# Reading nanobody mutations against a TNase-like protein

The target is a TNase-like domain-containing protein from Thalassospira, possibly just one domain of it. The site is a mostly helical surface that mixes hydrophobic and positively charged side chains.

Target sequence: MALVVIAGGLAIAPVFETDLHKGPAAVIDADTLQINDTRYRLYGVDAVEANQMCRKPDGTPWPCGQQAIVALSSLLRGREVACEAWQGDLRDTYDRLIAICHAGADNLAEWLVKNGWAVADPDANRLYNYTAVERTAKFLGKGIWSGGFEQPQDWRTLQTGKE

Starting nanobody: QVQLQESGGGSVQPGGSLTLSCAASGYIHKYSAMGWFRQAPGKENEGVAAIDVPEGVTTYADSVKGRFTISRDNAKDTVYLRMNSLKPEDTAIYYCASFDFDERTNEYYTYWGQGTQVTVSS

Structure prediction before any mutation:
Amino acid sequence: MALVVIAGGLAIAPVFETDLHKGPAAVIDADTLQINDTRYRLYGVDAVEANQMCRKPDGTPWPCGQQAIVALSSLLRGREVACEAWQGDLRDTYDRLIAICHAGADNLAEWLVKNGWAVADPDANRLYNYTAVERTAKFLGKGIWSGGFEQPQDWRTLQTGKE
Amino acid sequence: QVQLQESGGGSVQPGGSLTLSCAASGYIHKYSAMGWFRQAPGKENEGVAAIDVPEGVTTYADSVKGRFTISRDNAKDTVYLRMNSLKPEDTAIYYCASFDFDERTNEYYTYWGQGTQVTVSS
Repeated sequence: MALVVIAGGLAIAPVFETDLHKGPAAVIDADTLQINDTRYRLYGVDAVEANQMCRKPDGTPWPCGQQAIVALSSLLRGREVACEAWQGDLRDTYDRLIAICHAGADNLAEWLVKNGWAVADPDANRLYNYTAVERTAKFLGKGIWSGGFEQPQDWRTLQTGKE
Repeated sequence: QVQLQESGGGSVQPGGSLTLSCAASGYIHKYSAMGWFRQAPGKENEGVAAIDVPEGVTTYADSVKGRFTISRDNAKDTVYLRMNSLKPEDTAIYYCASFDFDERTNEYYTYWGQGTQVTVSS
């Protein structure tokens, strides 16, 4: 295991380019990208669901899930996305490769959190500072932090919990 | 019990620079954020810049990115906002704020300064 660590983290031997997947990306939902025939799940964050509604400060609903997709798609328009598989071929139950993805200097999971489209997974903090990024997004009222919302995990439960 | 005291406001010509300071006194929990909001006449309160206390991660409003820099003095609980390339639309009362997270209660406590005026006029 090389990760550049070092200075930045750990270490695992530097085989940084071995799982790199590149190309134009389609945004399937805010934390799911597709490049060629592979779907990627962005590691360390939980973005609003595609069908999710949030609330403005006055309580009126707004389609935060669709707006997150539009915002990320706009960021990625015309840009190459490069994804690196997290810990080899780790895939979730939907056959998405768990990955760290970048467009140029933008780490996409970080960008989602910084702009208020995703919540941080504190378990990722050892290598990625997403909880710190989230604190600044909350402070500034970015995206979903401008009003009320259900955690994406809870939203999923409400939509499928009867089945 | 946190008190925030701003300083450094004033008048400046367009294109000029100012640096605001916010001195915090009292206990700030490890997992907090500090930063600046502003309110121009007739406009709603706008977040300007934030810095994460434990790690120093910074985030900016789009309207000021590239022109403003937030920083924190690790030794003195003081947060700075360096404002360059000032424009008339930056005219506002600037408020220092702290979002202090208490892990024991799982609650945020928000503290505000009294504000300092920044005026950018031709």

Every structure and binding effect described here is predicted by computation rather than measured. Numbering runs sequentially along each chain, without an antibody scheme, and residues belong to the nanobody unless labelled as the target's.

Initially, A33, F37, A50, A97 and F99 surround target F139. In CDR2, D52 forms a salt bridge with target R135, V57 rests against target A132 and V133, and T59 hydrogen-bonds to target T136. Each variant is built on and compared with the running best, beginning with this design.

## A33I, V57M, T58E and F99W

What happens when these four side chains grow together? The variant is computed to be strongly unfavorable. I33 and W99 keep target F139 and reach target R135, but M57 and the unchanged E55 lose target A132. E58, like the threonine, only grazes target K114. No single mutation can be blamed, and the starting design stays.

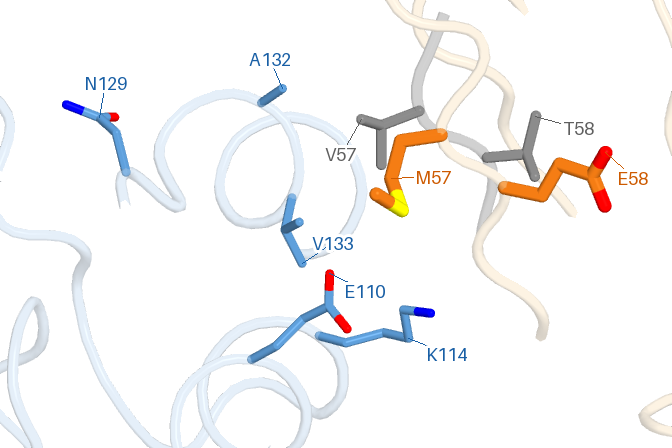
V57M and T58E near target E110, K114, N129, A132 and V133, with old side chains gray, new ones orange and target residues blue. Only one of the repeated predictions is pictured each time, with dashes for its possible hydrogen bonds; some don't hold up in repeat predictions, and the text doesn't count them.

## A33V

How does valine fare at CDR1 position 33? It is computed to be favorable and becomes part of the running best. Alanine touches target F139, while valine also reaches target R135. Its added methyl groups plausibly fill space between the aromatic ring and the arginine's hydrocarbon stem.

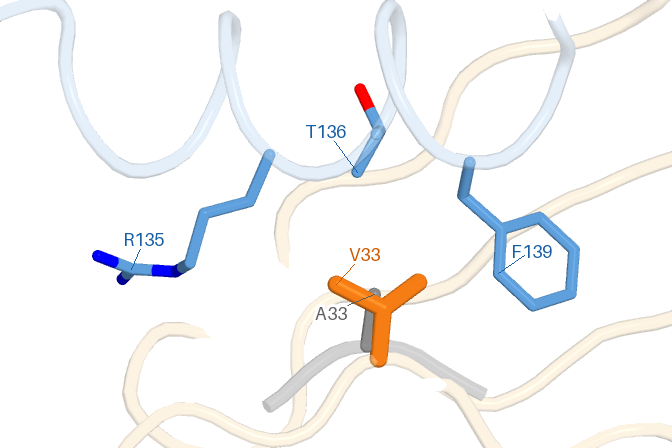
A33V with target R135, T136 and F139.

## H29S

Does trading this CDR1 histidine for serine matter? The computed effect is neutral, so histidine stays. Neither residue holds a steady contact with the target. Nearby Y31 stops resting against target R135, at no evident cost.

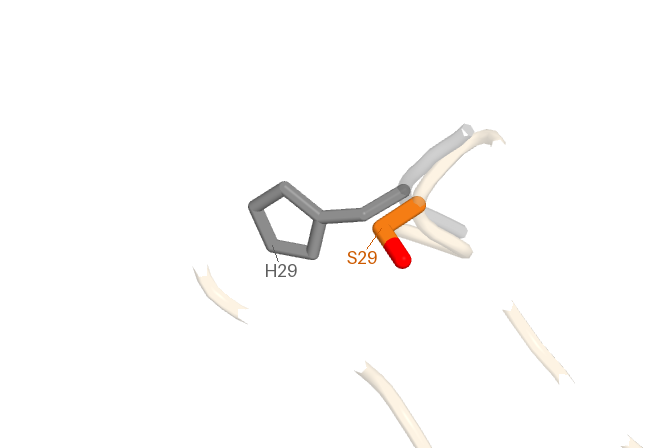
H29S, with no target residue close enough to draw.

## D52E

What does a longer acid do at position 52? This mutation is computed to be highly unfavorable and is dropped. Aspartate lies against target A132 and pairs with target R135, whereas the glutamate variant cannot be placed reliably. Since the charge is unchanged, the inference is that length and geometry matter here.

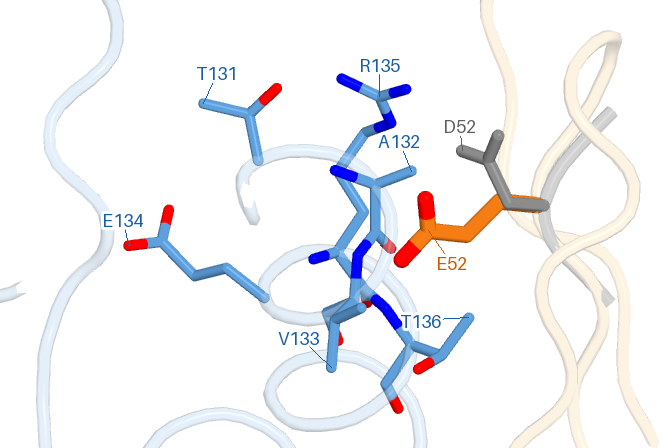
D52E laid onto the earlier pose, with target T131, A132, V133, E134, R135 and T136.

## V57E

And an acid at CDR2 position 57? Glutamate is computed to be unfavorable, so valine remains. It preserves the contacts with target A132 and V133 but brings negative charge near target E110. Repulsion, along with a poorer match to these nonpolar side chains, is a likely explanation.

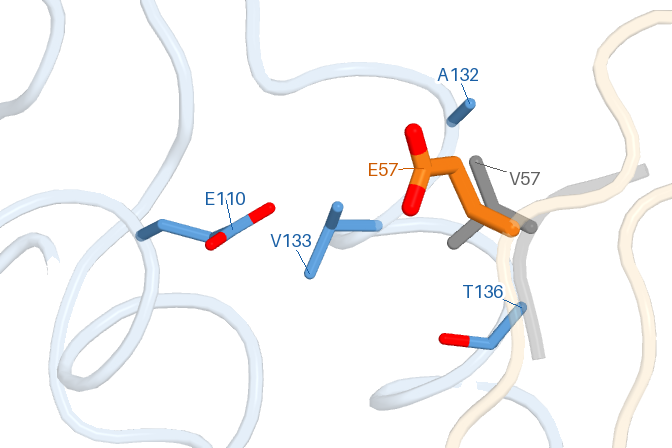
V57E with target E110, A132, V133 and T136.

## F99S

What follows when serine replaces a CDR3 aromatic ring? The change is computed to be favorable and joins A33V in the running best. Both residues contact target F139, so that contact needs no ring here. The contacts alone do not explain the gain.

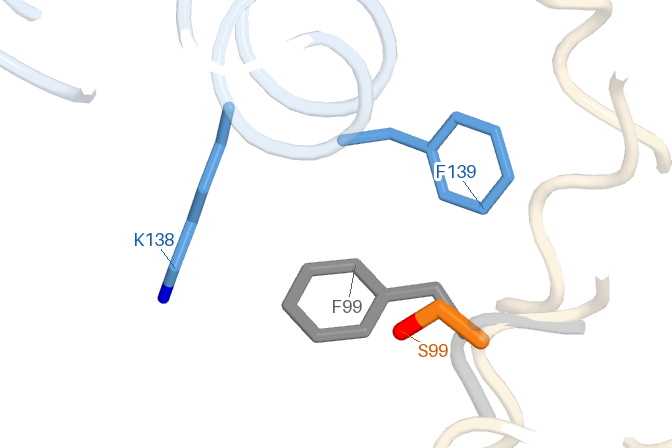
F99S with target K138 and F139.

## P54E

How does glutamate compare with proline at CDR2 position 54? The two are computed to be about equal, and proline stays. Proline merely brushes target R135, while glutamate forms a salt bridge with it. With D52 already serving that arginine, another acid may add little.

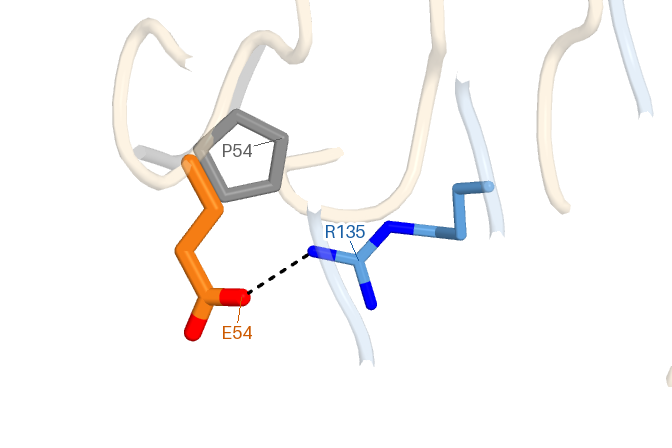
P54E with target R135.

## T59V

What if a methyl group replaces the hydroxyl of T59? The prediction is neutral, leaving the running best unchanged. Valine loses the hydrogen bond to target T136 but nestles against target K114, T136, A137, L140 and K142. Contacts from A50, T58 and A97 are also lost, so broader nonpolar packing may just offset the losses.

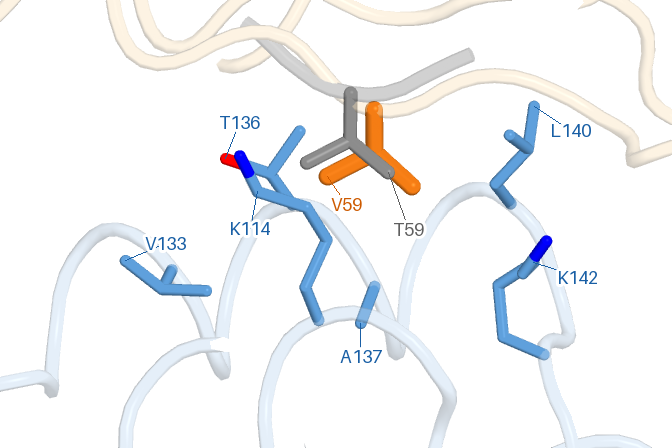
T59V with target K114, V133, T136, A137, L140 and K142.

## D52N

How does an uncharged amide of similar size perform at position 52? Asparagine is computed to be strongly unfavorable and is discarded. The salt bridge to target R135 disappears, the nanobody shifts, and V57 loses target A132. This suggests that a well-placed negative charge helps hold CDR2 on the helix.

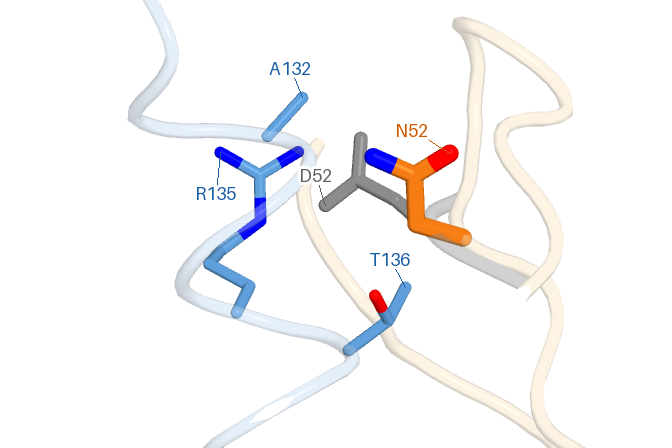
D52N with target A132, R135 and T136.

## D52W, P54Y, T59D and S99I

What comes of three CDR2 mutations plus one in CDR3? Together they are computed to be very unfavorable, and none is kept. They remove the side chains that pair with target R135 and hydrogen-bond to target T136. No dependable arrangement of the complex emerges, so the new contacts are unknown and the individual effects cannot be separated.

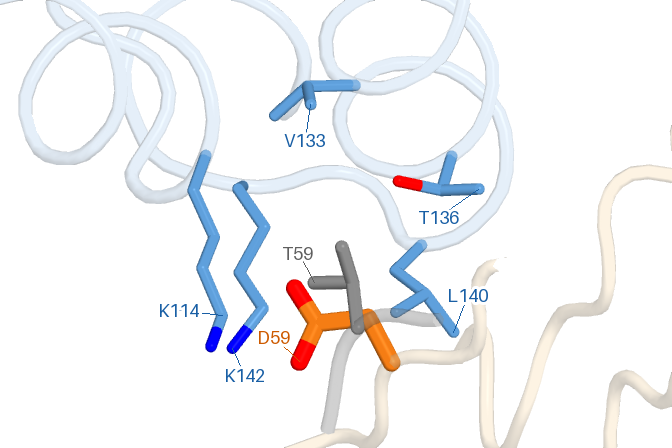
T59D with target K114, V133, T136, L140 and K142.

## D52S, P54E, S99R and Y108P

What comes of two CDR2 mutations plus two in CDR3? The combination is computed to be favorable, and all four enter the running best. S52 gives up the salt bridge and only skims the target. E54 has no steady contact, nor does position 108 before or after, and R99 touches target F139 as serine does.

The new contacts come from unchanged residues, all at target R135: E55 forms a salt bridge, Y31 makes a backbone hydrogen bond, and F101 leans against it. E55 appears to take over the role of D52, which could explain why losing aspartate is tolerated here but not in D52N. No one mutation can be credited.

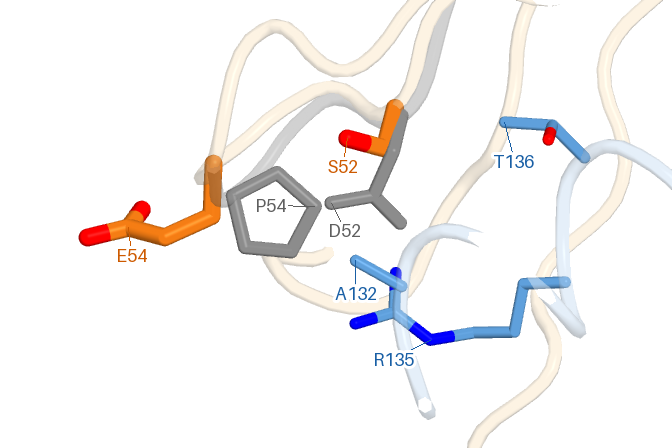
D52S and P54E with target A132, R135 and T136.

## S32M, A50P, A97G and F101S

How does this set, spanning all three CDRs, fare? It is computed to be strongly unfavorable and is set aside. In the running best, A50, A97 and F101 all contact target F139, and S32 grazes target R135. The variant has no reliable placement. Lost aromatic packing or backbone changes from proline and glycine could be responsible.

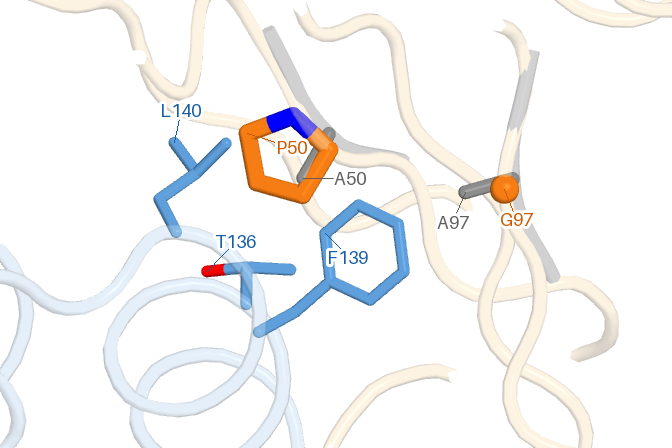
A50P and A97G laid onto the earlier pose, with target T136, F139 and L140.

## T58S

Does removing a methyl group at CDR2 position 58 change anything? The mutation is computed to be neutral, and threonine is retained. Both residues make a backbone hydrogen bond to target K114, which probably depends little on the side chain.

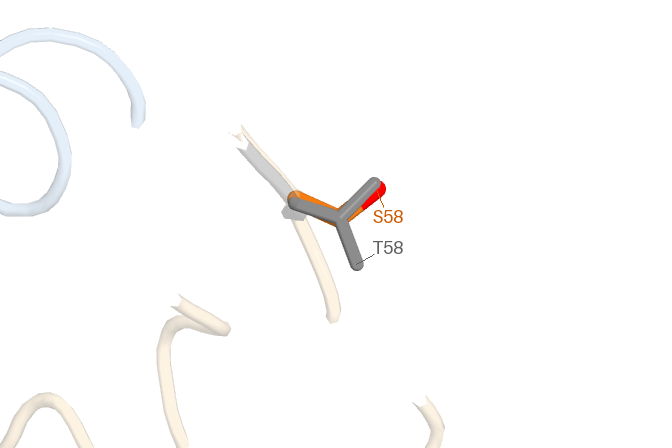
T58S, with no target residue close enough to draw.

## I51N, T59R, S98A and F101E

What is the effect of this mix in CDR2 and CDR3? The computed result is highly unfavorable, so the running best stands. R59 leaves target K114 and L140 and approaches the like-charged target R135. E101 loses the phenylalanine's contacts with target R135, K138 and F139, while positions 51 and 98 lose their marginal ones.

The nanobody moves, gaining a salt bridge from D62 to target K114 but pulling Y31 and V33 off target R135. Repulsion and lost packing are plausible causes, though neither is isolated.

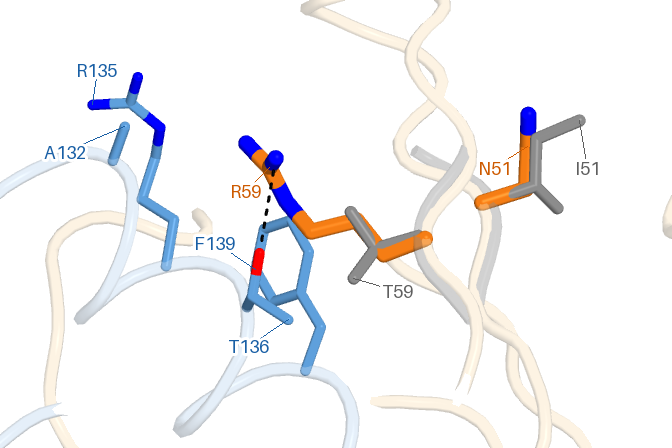
T59R and I51N, with the old binder laid onto the new pose, near target A132, R135, T136 and F139.

## S32W

How does tryptophan do at CDR1 position 32? It is computed to be unfavorable, and serine stays. Serine lightly touches target R135, while tryptophan finds no steady partner. These contacts leave the decline largely unexplained.

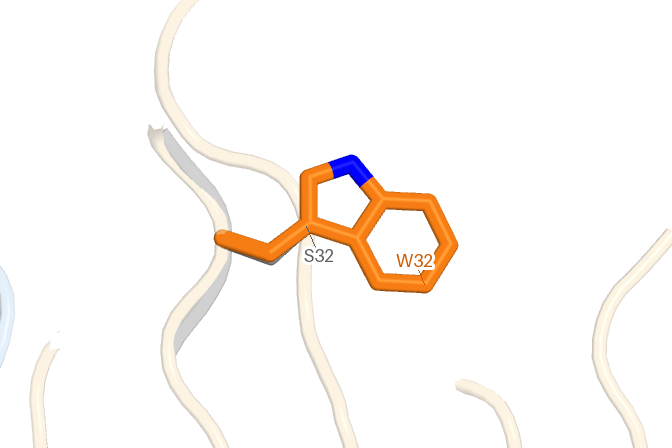
S32W, with no target residue close enough to draw.

## V57P

What about proline at position 57? This variant is computed to be strongly unfavorable and is not kept. Valine's packing against target A132 and V133 vanishes, and proline only brushes target R135. The nanobody shifts, giving F37, T59 and D62 new contacts while Y31 and V33 lose target R135. Proline's constrained backbone may reshape CDR2.

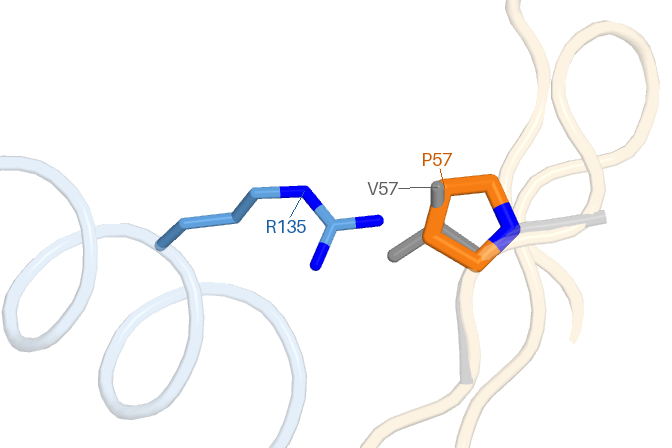
V57P, with the old binder laid onto the new pose, near target R135.

## M34T, V53G, E55G and R99K

How do two CDR2 glycines combine with mutations in CDR1 and CDR3? The group is computed to be very unfavorable and is dropped. Beforehand, E55 pairs with target R135 and R99 contacts target F139, while M34 and V53 have little or no contact. Afterward, the complex cannot be modelled with confidence. Losing the salt bridge and loosening the loop may both contribute.

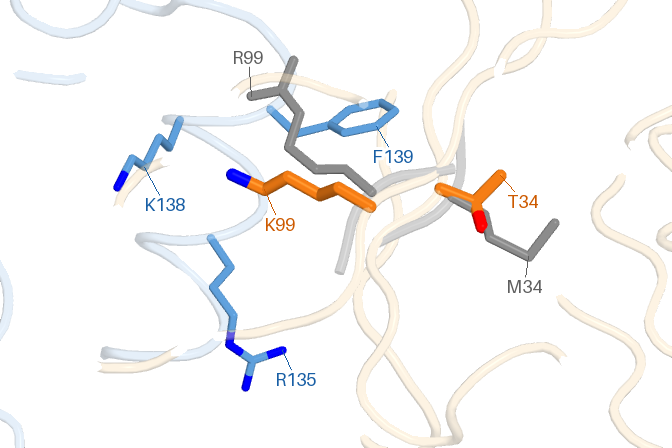
R99K and M34T laid onto the earlier pose, with target R135, K138 and F139.

## The overall best design

The best design carries A33V, D52S, P54E, F99R (by way of serine) and Y108P. It is computed to be far more favorable than the start, with a confidently predicted interface.

Final sequence: QVQLQESGGGSVQPGGSLTLSCAASGYIHKYSVMGWFRQAPGKENEGVAAISVEEGVTTYADSVKGRFTISRDNAKDTVYLRMNSLKPEDTAIYYCASRDFDERTNEPYTYWGQGTQVTVSS

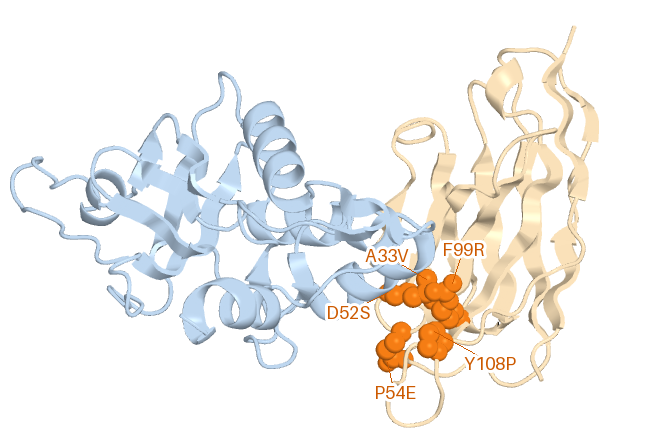
The final complex, with the target pale blue, the binder pale orange and side chains that differ from the start as orange spheres.

## What this target wants

The predictions favor a largely nonpolar enclosure for target F139, built from V33, F37, A50, A97 and F101. Valine outperforms alanine at 33. Position 99 needs no aromatic ring: serine improves on phenylalanine, and the best design has arginine.

They also favor a well-placed acid for target R135, supplied by D52 or E55, with Y31, V33 and F101 in support. Valine at 57 suits target A132 and V133, while threonine or valine at 59 covers target K114, T136 and L140. At the edge, T58 and Y60 make backbone hydrogen bonds to target K114 and K142, respectively, and D62 pairs with the latter.

The predictions argue against leaving target R135 without an acidic partner, lengthening D52 to glutamate, placing glutamate or proline at 57, and putting tryptophan at 32.